Client: A glutamine sits on a helix in the middle of this site, with alanines and leucines around it. The target is an anti-sigma regulatory factor from Sphingomonas, and the binder is a nanobody.

Target: MAGCDNLAICVPAGPDAAAKALAATRQFLLLAGCKDETGAHLAIIVEEIICNIVDHGRPPTDDPIELTFARTARGLRLGVIDGGAFFDPRSADMAGELPPERGGGAGIALIRAWAEILSYERRGARNHLLIELPE

Starting nanobody: QVQLVESGGGLVQPGGSLRLSCAASGFTFSDYIMNWYRQVPGQGLEWVTSILDEDLMLYADSVKGRFTVSRDNPKSTVSLQMNSLKPEDTGVYYCMARDEEDPEIKHWGQGTQVTVSS

Modelled complex:
């Protein structure tokens, strides 16, 4: 009936960040009317990215993680802005030799399998990641 | 018996404010995502806002910055503070509770009328 094709939120960069980000993702998928495997893949990727930021990136507590969700003609789009340590997901392609490490590197493998990284940039103290999942 | 009862609607001039309230009973309130929808004259039902917990709120672009949703779990209430109201905000506002674990389980209120007009 009523829906939403885009959504933006901030979640505190703390121990609950992944759970909150996942809850927001699930609500976006409901509002956008996404019922297929792409939506399930988005939820998993969001959880992995946020867990990596919180567990390994040491983000500042006063710099919340920003997420943007959009449904486009091509599929689903995810933006993530965080103040943690820089880690380009595409740099794992350069290593090539090992699967992603437990907890940390699994997100890169999932991104490669299900999505395209449109951009990843450090701008000042913040990382800007943009991903697209084709439907 | 599940019940959602909205209140606080009325007639207001453009630029004014209203505060809607929704009182819930008959289910474990803290287990539900609370939502506001509105029925705009001549159009379908439109999502306005959701509150997933006290610190996680989602807003439609058309209301972001003007509306604030909040919930009080001990009192089983959800509120919608509407500021800087515009004529296009006119409609019947419905409270809806959706079970967090089973999204097929949802409950609707009866609605409250908001009219923004000179």

How do they meet?

Consultant: Every structure and binding effect here is computed, and none is measured. Numbering is sequential along each chain, with no antibody scheme. Your glutamine, target Q27, hydrogen bonds to binder N35 in CDR1 and S50 in CDR2. Also in CDR2, L52 rests against target A23 and Q27, L58 covers L7, I9 and Q27, and both D53 and L56 meet target K20. Framework W47 lies on target C4, L7 and L31, and P103 in CDR3 on target L30.

Client: Each round starts from the best design so far, the template. What does Y59F do in CDR2?

Consultant: It is predicted to be harmless, with no gain, so the template stays. Either ring only grazes target L7, which suggests the hydroxyl contributes little.

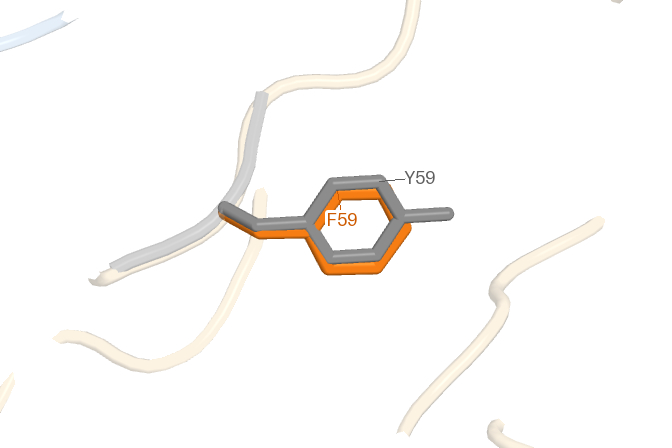
Y59F, with the old side chain gray and the new one orange; target residues, blue in close-ups, are too distant to be drawn here. Only one of the repeated predictions is pictured each time, with dashes for its possible hydrogen bonds; the text goes by what most predictions agree on, which may be fewer bonds.

Client: What about S50H?

Consultant: The calculation strongly disfavors it. Serine fits against target Q27 and hydrogen bonds to it, whereas the histidine variant has no reliable placement. The ring may be too large for the space.

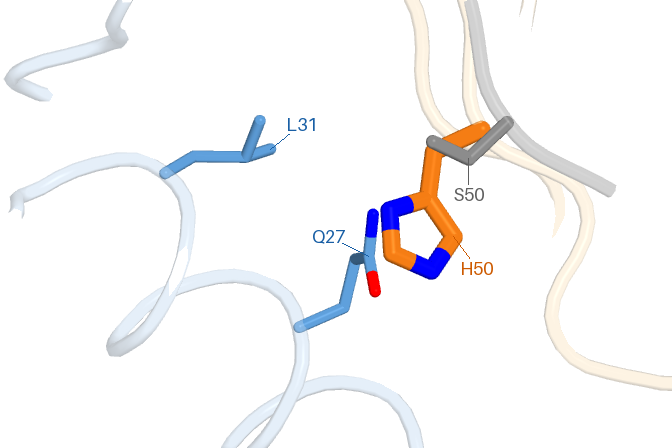
S50H laid onto the earlier design's pose, with target Q27 and L31.

Client: And R98I, in CDR3?

Consultant: Predicted binding is about the same, and the swap is not kept. Arginine and isoleucine both just brush target L30, so trading charge for a hydrophobic group adds no real contact.

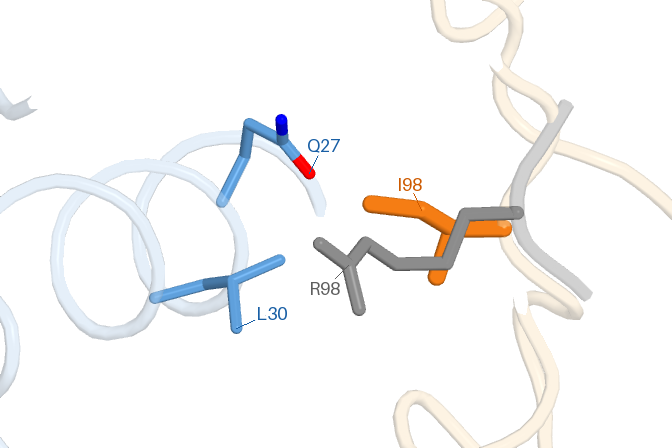
R98I with target Q27 and L30.

Client: How do D53V, L56F and L58Y fare together?

Consultant: The modelled interface deteriorates sharply. The template has a salt bridge from D53 to target K20, L56 against that lysine, and L58 between the target's strand and helix. The variant finds no dependable pose. Lost charge or aromatic crowding could be responsible, but this round cannot separate them.

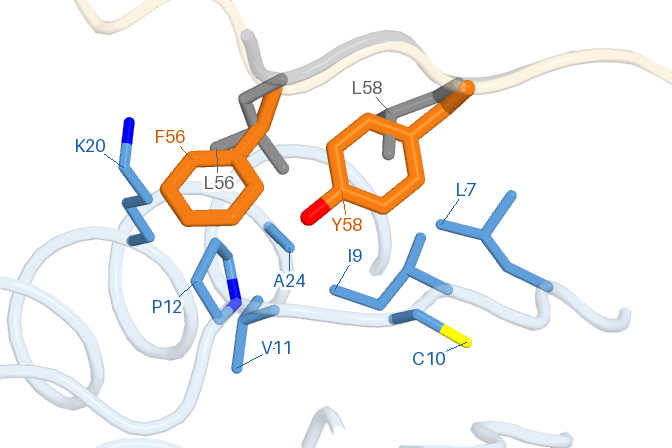
L58Y and L56F laid onto the earlier design's pose, with target residues including L7, I9, K20 and A24.

Client: What happens with P103W?

Consultant: It is expected to be a much weaker binder. Proline sits against target L30, and with tryptophan the complex cannot be placed with confidence. The loop may need proline's compactness, its rigidity, or both.

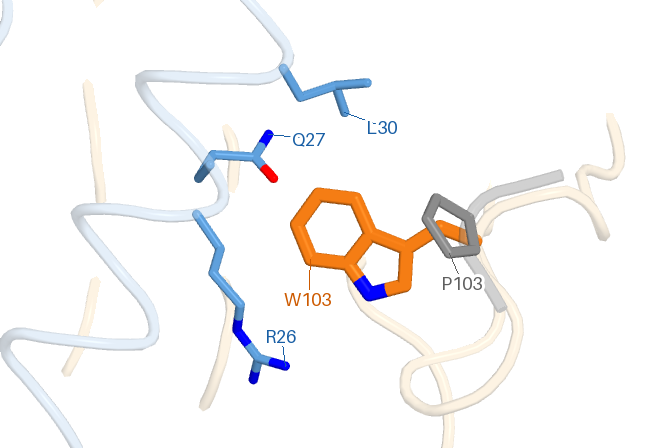
P103W with target R26, Q27 and L30.

Client: And S50N?

Consultant: That is predicted to impair binding severely. Asparagine could in principle replace serine's hydrogen bond to target Q27, yet no trustworthy pose emerges. Together with histidine, it suggests that polarity is not enough and size matters here.

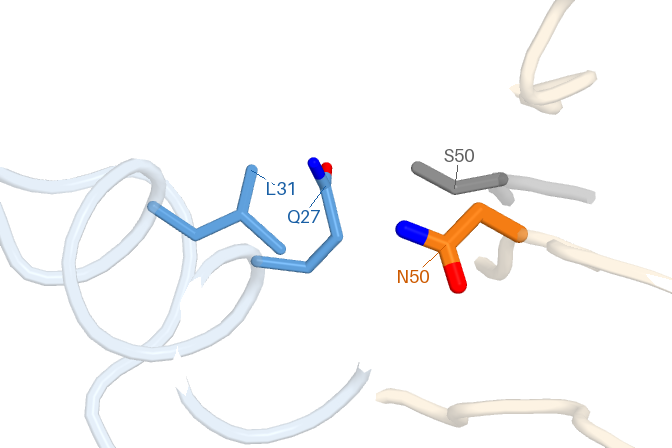
S50N with target Q27 and L31.

Client: What does K106T do, in CDR3?

Consultant: It is predicted to be helpful, and it enters the template. Neither lysine nor threonine keeps a steady hold on the target, so the contacts do not explain the gain.

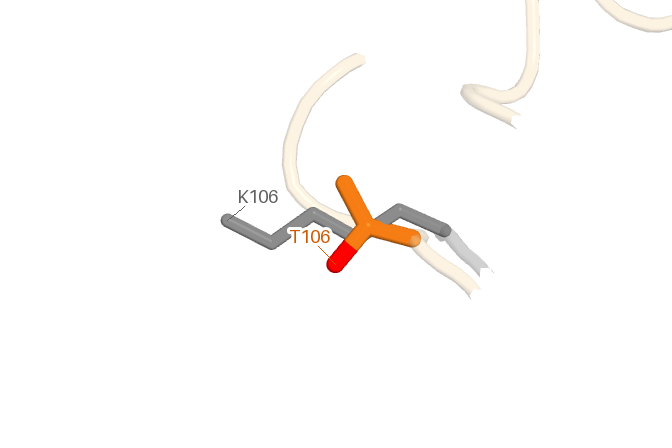
K106T, with no target residue near enough to be drawn.

Client: How about D53A alone?

Consultant: The calculation disfavors it, so aspartate stays. Alanine gives up the salt bridge to target K20 and makes no lasting contact instead. Binder L56 also shifts from K20 to A24, and binder L52 comes off Q27. In this template, the charge pair may help position the loop.

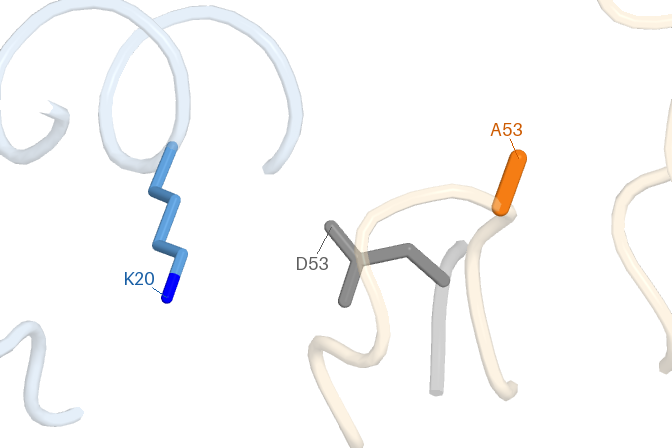
D53A with target K20.

Client: What of I33A, E54I and R98Q, one swap in each CDR?

Consultant: The modelled interface improves, and all three join the template. Binder E54 has no stable contact, but isoleucine there lies against target K20 and A23, plausibly suiting the lysine's hydrocarbon stem and the alanine's methyl. Q98 hydrogen bonds to target Q27, where arginine only skims L30, and A33 drops a faint touch on Q27.

Meanwhile binder L56 gains target A23 and A24, L52 leaves Q27, and the D53 salt bridge goes, so that bridge appears dispensable in this setting. No single swap can take the credit.

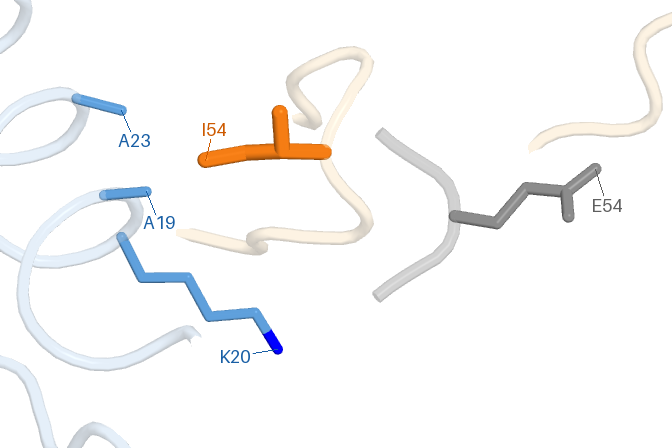
E54I, with the old binder laid onto the new pose, beside target A19, K20 and A23.

Client: And I54L, L56F and L58N on that template?

Consultant: They are predicted to be very harmful. In the template, I54 and L56 cover the target helix at K20, A23 and A24, while L58 meets L7 and Q27. The variant has no convincing pose. A polar asparagine may suit target L7 poorly, or phenylalanine may crowd the helix, but neither is tested alone.

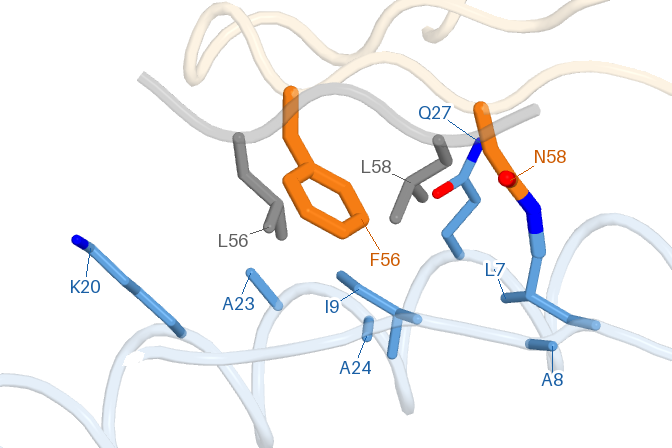
L56F and L58N with target residues including L7, I9, K20, A23, A24 and Q27.

Client: What about S50T, I54L and L58V?

Consultant: This variant is expected to bind far more weakly. The original residues supply a hydrogen bond to target Q27 and packing on K20, A23, L7 and Q27, and their replacements leave the pose uncertain. Each swap keeps its chemical class, so shape probably matters at one or more of these positions.

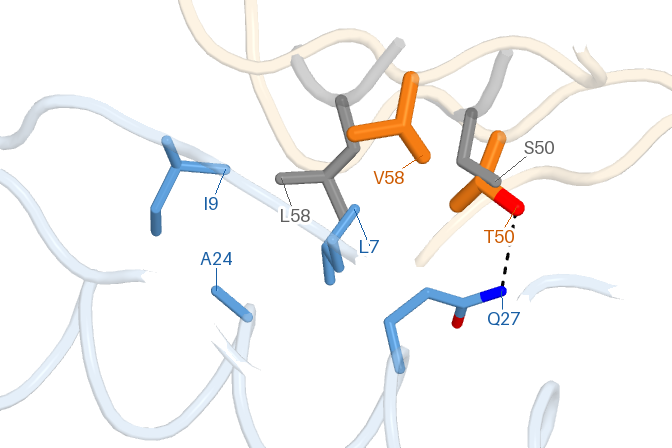
L58V and S50T with target L7, I9, A24 and Q27.

Client: How do L56Y, Y59R and P103E come out?

Consultant: They are heavily disfavored by the calculation. In the template, L56 meets target A23 and A24, Y59 grazes L7, and P103 rests on L30. No reliable arrangement replaces that. A large ring by the helix or new charges near target leucines could each be at fault.

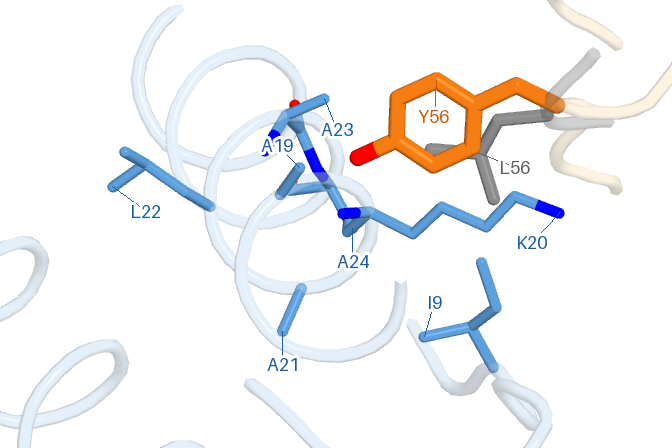
L56Y laid onto the earlier design's pose, with target I9 and A19 through A24.

Client: And S50T, L52Y and D55P, all in CDR2?

Consultant: The modelled interface deteriorates greatly, and the template stands. T50 keeps the hydrogen bond to target Q27. Y52 stays against target A23 and adds hydrogen bonds to its backbone and to Q27, while P55, like aspartate, hardly reaches K20. Binder P103, however, loses target L30. That loss or strain from the new proline might contribute, though the contacts do not clearly explain so large a drop. Extra hydrogen bonds do not guarantee a better design.

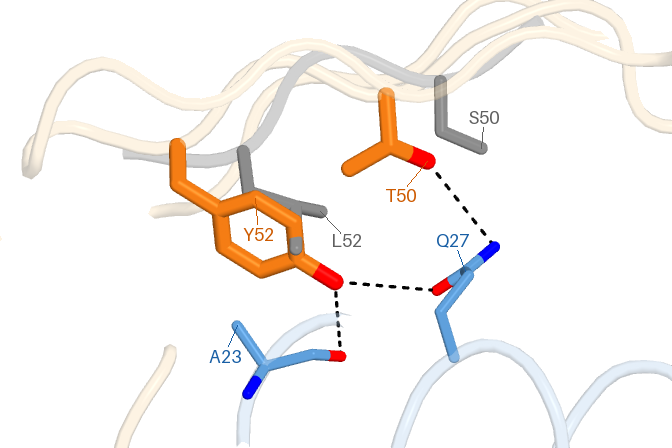
L52Y and S50T with target A23 and Q27.

Client: What does L56V do?

Consultant: It is predicted to improve binding and becomes part of the template. Leucine lies on target A23 and A24, whereas valine meets I9 and K20, touching both strand and helix. Binder L52 also regains target Q27. The shorter, branched side chain may let the loop seat better. That fits the poor showing of aromatics here, although those always come with other swaps.

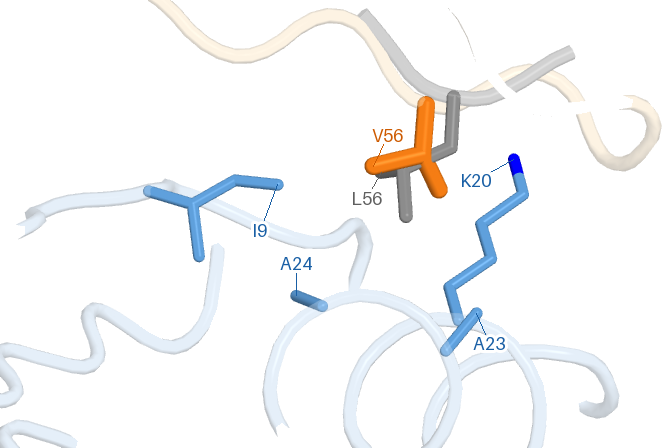
L56V with target I9, K20, A23 and A24.

Client: And L52V?

Consultant: This one is expected to be a weaker binder, so leucine stays. Valine keeps target Q27 but loses A23, and binder I54 comes away from target A19 and K20. A new salt bridge from binder D55 to K20 apparently does not compensate. Leucine's reach seems useful along this helix.

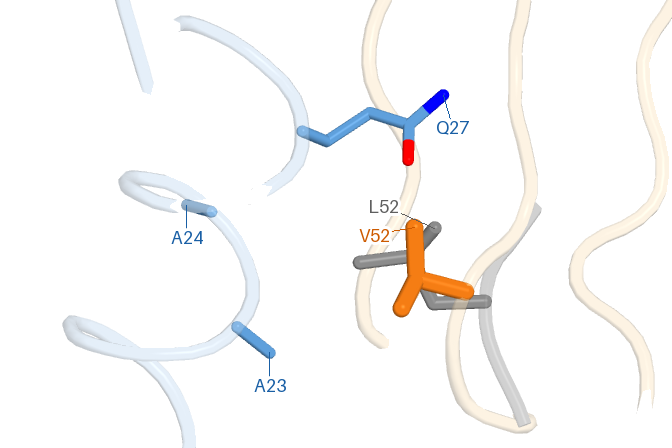
L52V with target A23, A24 and Q27.

Client: Which design is best overall?

Consultant: The one carrying I33A, E54I, L56V, R98Q and K106T. It is predicted to bind far better than the start, and its interface is modelled with confidence.

Final nanobody: QVQLVESGGGLVQPGGSLRLSCAASGFTFSDYAMNWYRQVPGQGLEWVTSILDIDVMLYADSVKGRFTVSRDNPKSTVSLQMNSLKPEDTGVYYCMAQDEEDPEITHWGQGTQVTVSS

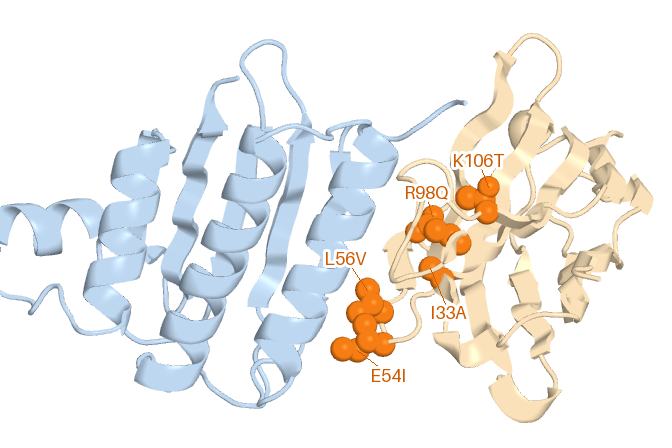
The whole final complex, with the target pale blue, the binder pale orange, and side chains that differ from the start as orange spheres.

Client: So what does this target want from a binder?

Consultant: The predictions favor neutral hydrogen-bonding partners for target Q27, supplied by binder N35, S50 and Q98, with position 50 kept small. Around them they favor closely fitted aliphatic side chains in CDR2: L52 on target A23 and Q27, I54 on A19 and K20, V56 on I9 and K20, and L58 across L7, I9, A24 and Q27.

Binder W47 covers target C4, L7 and L31, and the compact P103 covers L30. At the edges, binder Y37 meets target M1, binder K64 hydrogen bonds to the backbone of target A8, and binder E104 pairs with target K35. Those edge residues, like N35 and W47, are never varied, so their importance is inferred from contacts alone.

The predictions argue against enlarging S50, shortening L52 or putting tryptophan at 103. Less certainly, because the swaps come in groups, they disfavor aromatics at 56 and replacements for L58. They also suggest that a salt bridge to target K20 is not worth giving up close hydrophobic packing along the helix.